Scientist: The site has an eye-catching residue, the only tryptophan in the target, a four-helix bundle protein from an unclassified Candidatus Omnitrophota bacterium.

The target's sequence is MDITKCKVNTALQLKQDHRFEVLDLWKKAIAYFNVISNVTQYFPEKNDSPLDQQVKESALSIPNNIARGTKSYSKEELNDSLDHAVESVASTISTLNIAREYNYLRGDLFDEVYREGKLLAKRIEIFKEQSNLNLN

The starting minibinder, 78 residues long, is DHPTLEELADRLERLQKRFQKLMKKYRKAVRKIRDGEDVEEAREELKKAKEALKEHREEYDELVKDINEEFERLEAAQ

What kind of evidence do we have?

Colleague: Every structure and outcome here is computed, with nothing measured at the bench. Each step edits the best design so far and is compared with it. The starting binder has no reliably predicted position on the target.

Scientist: The first step is Gln78→Ser, at the binder's tail. What happens?

Colleague: It is predicted to be harmless, with no real change. The binder is still not placed reliably, so there are no contacts to interpret, and we keep the starting design.

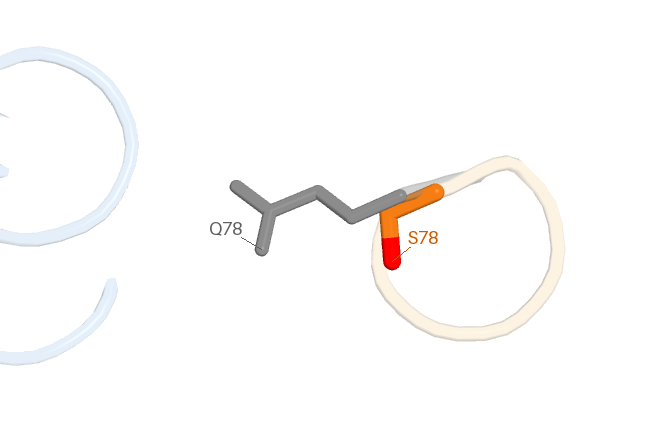
Gln78→Ser, with the old binder laid onto the new pose and no target residue near enough to draw; close-ups show old side chains in gray, new ones in orange and target residues in blue. The close-ups each come from a single predicted structure, whose polar contacts are dashed; the text goes by what most predictions agree on, which may be fewer bonds.

Scientist: What about Asp10→Gln/Lys50→Ser, one edit in each binder helix?

Colleague: That pair is also predicted to be harmless, but brings no gain. Removing a negative and a positive charge leaves the placement uncertain, and neither edit is kept.

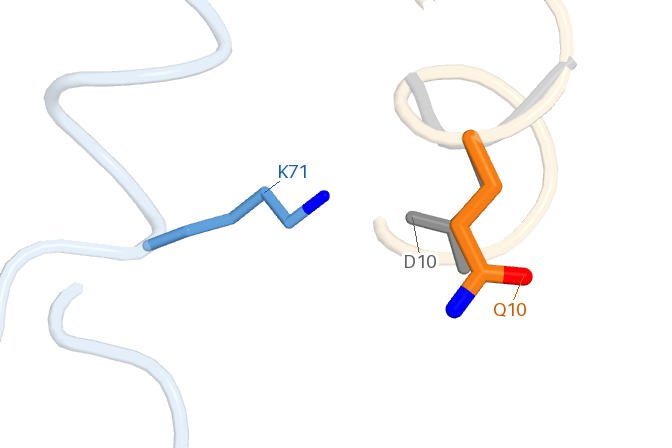
Asp10→Gln near the target's Lys71, with the old binder laid onto the new pose.

Scientist: And Gln78→Phe?

Colleague: The prediction is again neutral. An aromatic ring at the tail settles the binding mode no more than a small polar group does, so the starting design stays.

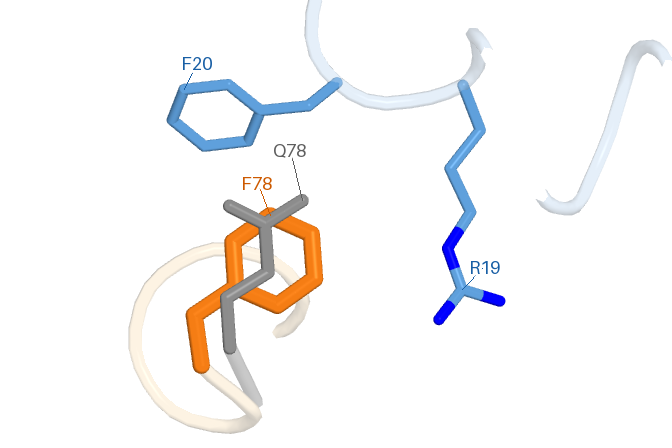
Gln78→Phe near the target's Arg19 and Phe20, with the old binder laid onto the new pose.

Scientist: How does Arg27→Leu fare, in the binder's first helix?

Colleague: It is predicted to be very helpful, and gives the new best design so far. Yet Leu27 makes no lasting contact with the target, so contacts don't explain the gain. Losing a positive charge or steadying the binder's own fold might matter, but both are guesses.

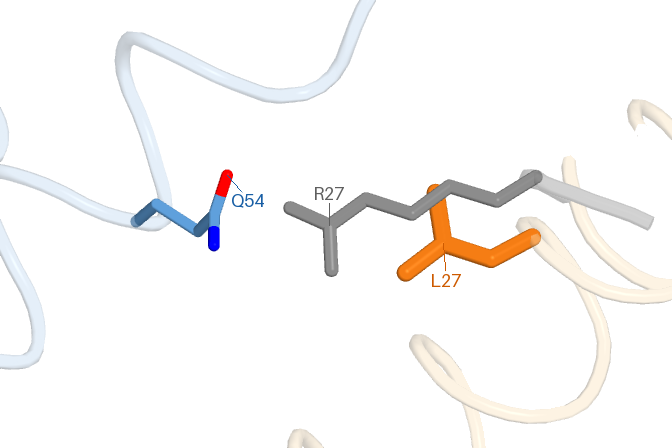
Arg27→Leu, shown with the target's Gln54.

Scientist: What does Tyr60→Phe do, in the second helix?

Colleague: This edit is predicted to be strongly helpful, and is carried forward. Both rings lie against the target's Phe33, Gln53, Lys56, Glu57 and Leu60. Tyrosine also hydrogen-bonds to the backbone of that Lys56, which phenylalanine cannot do. The patch is formed by nonpolar side chains and the carbon stems of polar ones, so I infer that fitting a hydroxyl there costs more than its hydrogen bond repays.

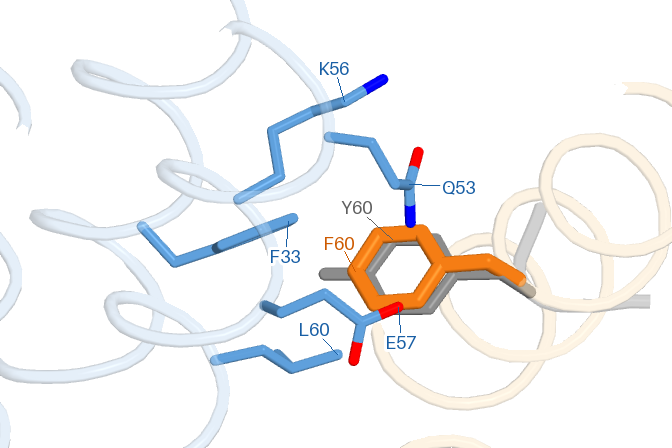
Tyr60→Phe among the target's Phe33, Gln53, Lys56, Glu57 and Leu60.

Scientist: Next is Glu13→Gln/Phe60→Thr.

Colleague: Together they are predicted to be very harmful, and we drop them. The binder's Thr60 only grazes the target's Phe33, Glu57 and Leu60. In the first helix, Gln13 gives up glutamate's salt bridge to the target's Arg68, instead resting against that residue and Asn64 and hydrogen-bonding to the latter's backbone. Elsewhere, the binder's His56 and Ile67 lose contacts while Asp10 and Gln16 gain some. An underfilled patch is a plausible cause, but the two edits can't be separated.

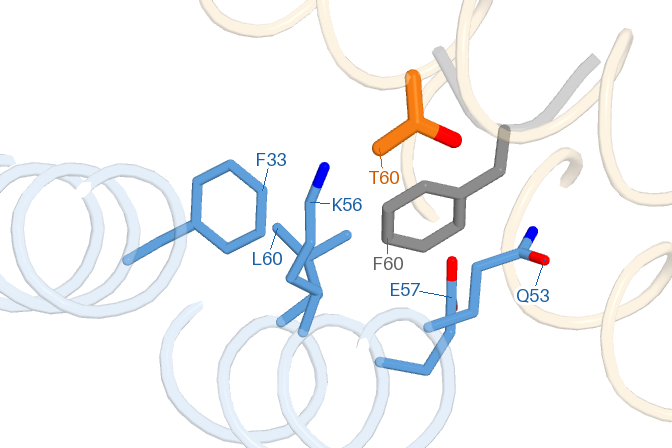
Phe60→Thr with the target's Phe33, Gln53, Lys56, Glu57 and Leu60.

Scientist: What comes of reversing a charge in the second helix, with Lys48→Glu?

Colleague: It is predicted to be harmless, making no appreciable difference. Neither side chain keeps in contact with the target, which probably explains the tolerance. The binder retains Lys48.

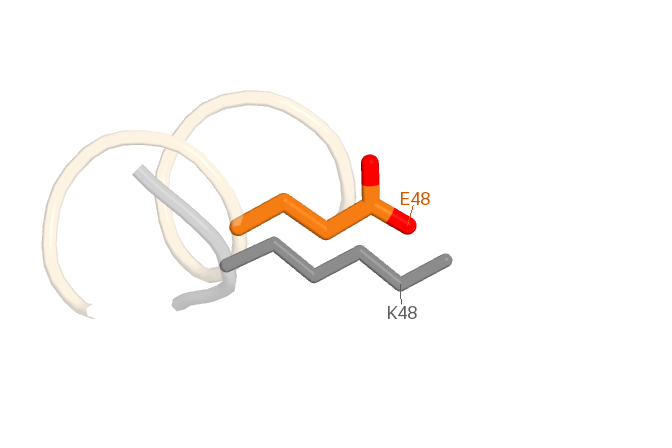
Lys48→Glu, with no target residue near enough to draw.

Scientist: And Glu70→Phe, further along that helix?

Colleague: That one is predicted to be harmful, and is set aside. The binder's Glu70 has no stable target contact, whereas Phe70 leans on the target's tryptophan, Trp26. The contacts don't account for the decline, though they show that an added aromatic contact need not improve a design.

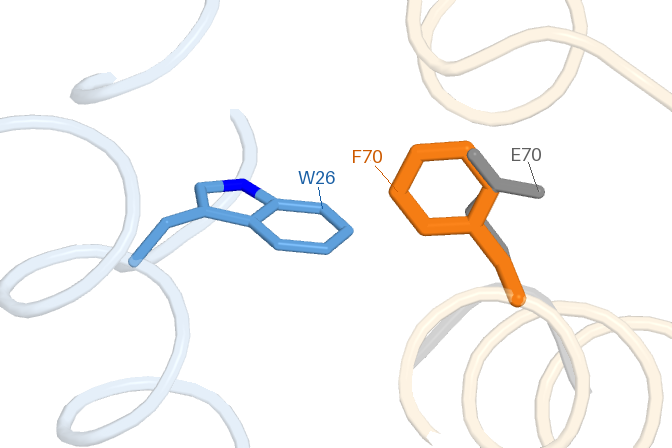
Glu70→Phe beside the target's Trp26.

Scientist: How about Asp61→Trp?

Colleague: The prediction calls it harmful, so Asp61 stays. The aspartate just brushes the target's Lys56, and the tryptophan finds no lasting partner. The binder's Ala9 backbone and Asp10 do gain polar contacts with the target's Arg68. Perhaps a negative charge near Lys56 is useful, or a large ring is poorly suited to a spot where it has nothing to cover.

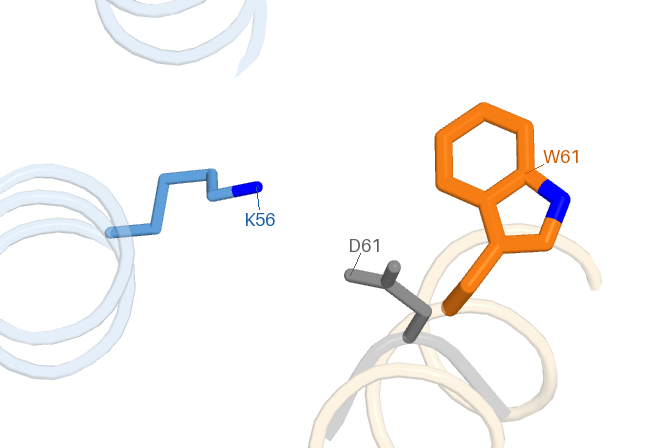
Asp61→Trp near the target's Lys56.

Scientist: Does Tyr26→Phe, in the binder's first helix, change anything?

Colleague: Very little: it is predicted to be harmless. Either ring rests on Pro50 of the target, so the hydroxyl seems dispensable. A salt bridge appears between the binder's Asp10 and the target's Arg68, without an overall gain. We keep Tyr26.

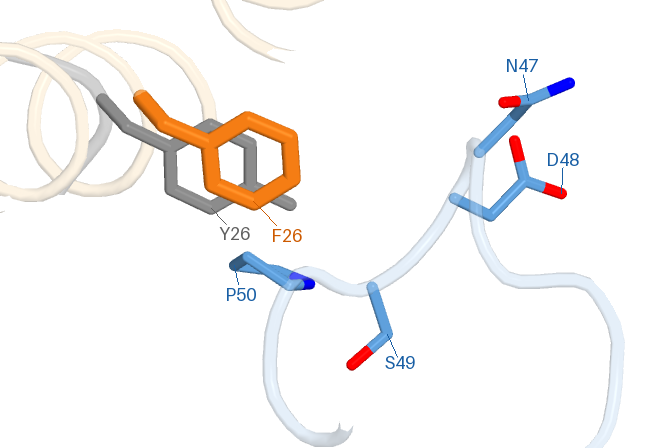
Tyr26→Phe beside the target's Asn47, Asp48, Ser49 and Pro50.

Scientist: What is the outcome of Phe60→Arg/Gln78→Glu?

Colleague: This step is predicted to be severely harmful, and is discarded. The binder's Arg60 still reaches the target's Phe33, Lys56 and Leu60, but loses Gln53 and Glu57 and brings a positive charge close to that lysine. At the tail, Glu78 loses a faint contact with the target's Lys27. The whole binder shifts, with its Glu6, Phe19 and His56 losing contacts as others form. Charge repulsion is a reasonable suspect, although the arginine is not tested alone.

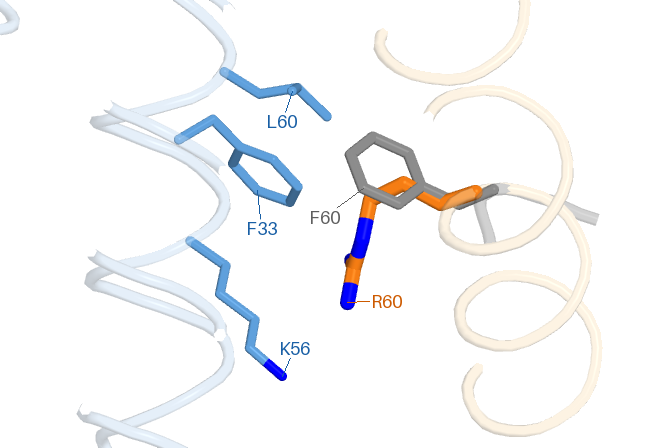
Phe60→Arg with the target's Phe33, Lys56 and Leu60, the old binder laid onto the new pose.

Scientist: And Phe60→Tyr/Leu74→His?

Colleague: These are predicted to be very harmful, and neither is kept. The binder's Tyr60 recovers the hydrogen bond to the backbone of the target's Lys56 but loses contact with Phe33. Near the end of the second helix, Leu74 lightly touches the target's Leu23, Trp26 and Lys27, while His74 settles against Leu23 alone. The earlier single edit at position 60 suggests that tyrosine could explain the drop, leaving the histidine's effect unknown.

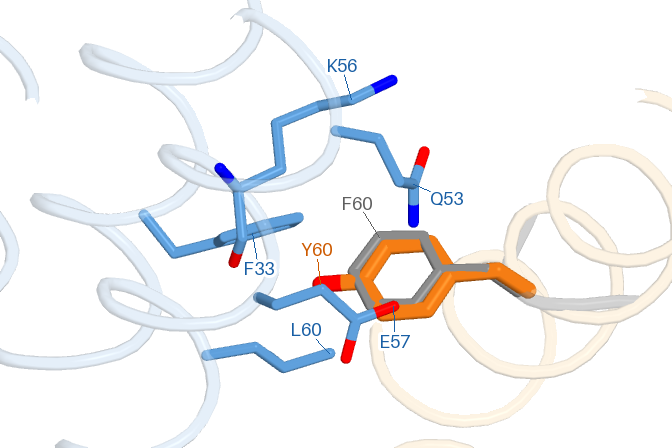
Phe60→Tyr among the target's Phe33, Gln53, Lys56, Glu57 and Leu60.

Scientist: Back in the first helix, what does Phe19→Asn do?

Colleague: On its own it is predicted to be highly harmful, so Phe19 stays. The ring spans the target's Gln53, Gln54 and Glu57, while the smaller asparagine misses Gln54. The binder's Glu6 also loses its packing against the target's Lys71, and Ile67 against Ile30, though Leu5, Leu12 and Gln16 find new contacts. My reading is that these polar target side chains offer carbon surface that a broad ring covers better than a short amide.

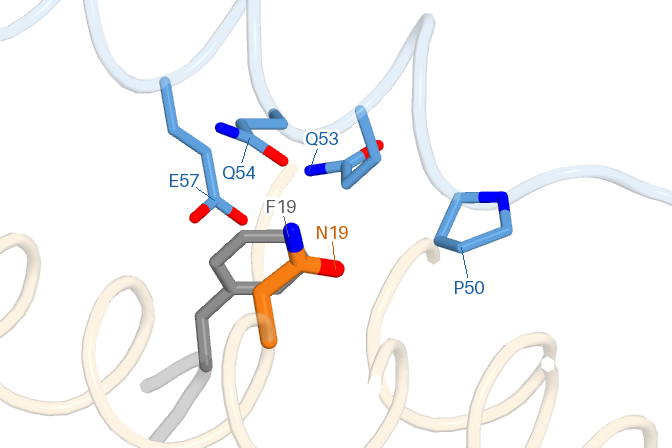
Phe19→Asn with the target's Pro50, Gln53, Gln54 and Glu57.

Scientist: What about Leu12→Phe/Glu13→Asp, in the same helix?

Colleague: The pair is predicted to be helpful, and becomes the best design so far. The binder's Phe12 keeps leucine's contacts with the target's Leu60 and Asn64 and extends to Ser61. Its Asp13 preserves the salt bridge to the target's Arg68 and adds a hydrogen bond to Asn64. Wider packing and the added polar bond could each contribute, so the credit goes to the pair.

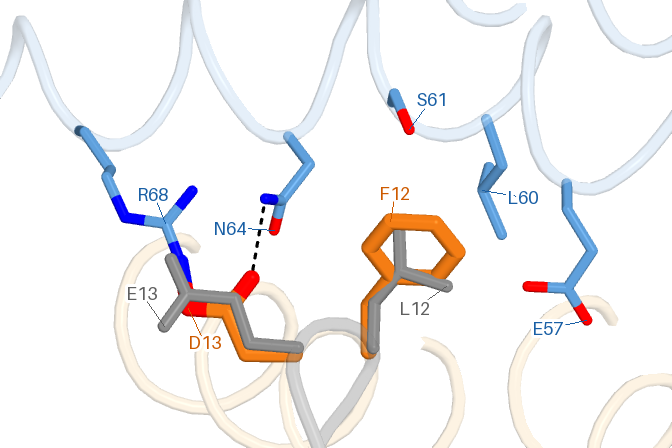
Leu12→Phe/Glu13→Asp with the target's Glu57, Leu60, Ser61, Asn64 and Arg68.

Scientist: Then how does Asp13→Glu/Tyr26→Trp compare?

Colleague: It is predicted to be harmless, about level, and is not adopted. The binder's Glu13 holds the salt bridge to the target's Arg68 but loses the bond to Asn64. The new tryptophan lies against the target's Asp48 and Pro50, without tyrosine's hydrogen bond to the Asp48 backbone. The binder's Glu6 loses a salt bridge and its Arg57 some packing. Either acid may serve at position 13, although the two edits could be offsetting each other.

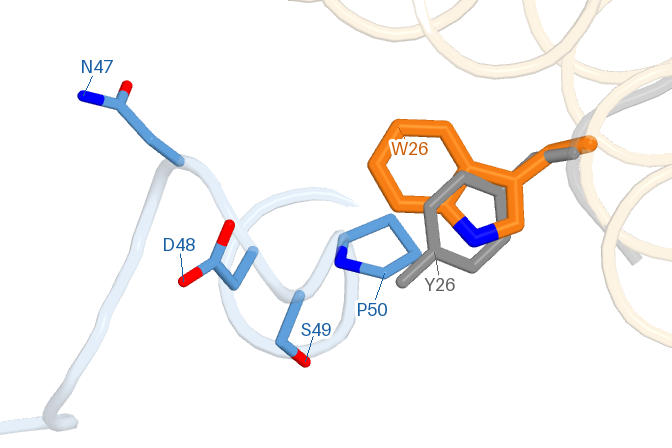
Tyr26→Trp beside the target's Asn47, Asp48, Ser49 and Pro50.

Scientist: And Tyr26→Val?

Colleague: Valine is predicted to be harmless, with no advantage, so Tyr26 remains. It touches the target's Asp48 but gives up Pro50 and the backbone hydrogen bond. Nearby contacts rearrange: the binder's Lys50 and Leu53 reach the target's Asn47, and its Arg57 reaches Glu45, while its His56 loses Gln53 and Arg57 loses a bond to the Ser49 backbone. This loop of the target seems to accommodate several shapes.

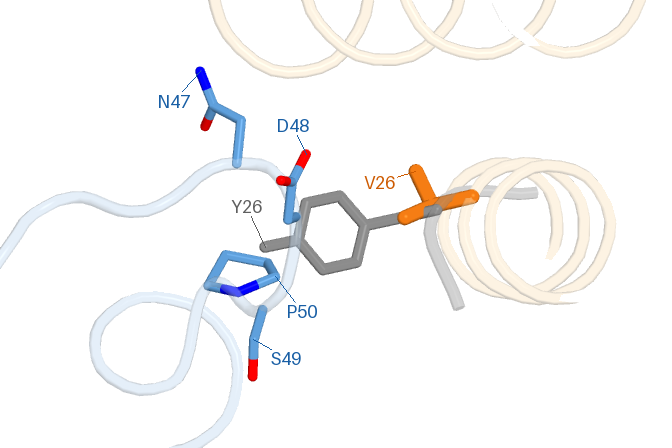
Tyr26→Val beside the target's Asn47, Asp48, Ser49 and Pro50.

Scientist: Which design is best overall?

Colleague: The one carrying Leu12→Phe/Glu13→Asp/Arg27→Leu/Tyr60→Phe. It is predicted to be far better than the start, with a confidently modelled interface, though whether it really binds is unknown.

Its sequence is DHPTLEELADRFDRLQKRFQKLMKKYLKAVRKIRDGEDVEEAREELKKAKEALKEHREEFDELVKDINEEFERLEAAQ

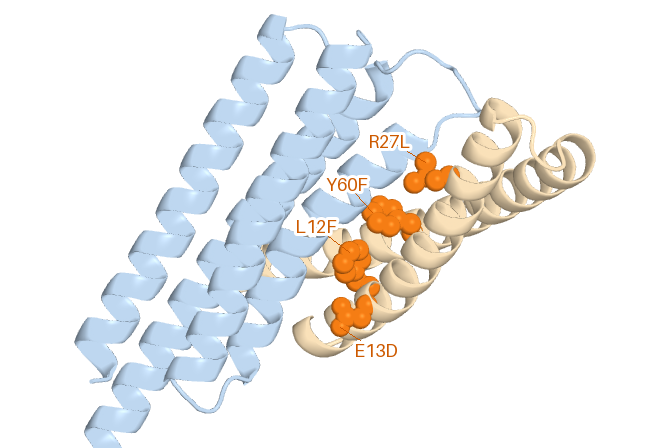
The final complex, with the target in pale blue, the binder in pale orange and side chains that differ from the start as orange spheres.

Scientist: So what does this target want from a binder?

Colleague: The predictions favor phenylalanine at binder position 60, against the target's Phe33 and Leu60, and at 19, across its Gln53, Gln54 and Glu57. They favor Phe12 paired with an acid at 13 facing the target's Arg68, and leucine over arginine at binder position 27, for unclear reasons.

In the final model, the binder's Leu5, Ile67, Phe71 and Leu74 gather around the target's Trp26. Its Glu6, Lys50, Arg57 and Glu75 form salt bridges with the target's Lys71, Asp48, Asp52 and Lys27, respectively. Those roles rest on modelled contacts rather than isolated comparisons. Binder positions 26 and 48 appear tolerant.

The predictions argue against tyrosine at binder position 60 and, on evidence from paired edits, against threonine or arginine there. They also disfavor a small polar residue at 19, tryptophan at 61 and phenylalanine at 70.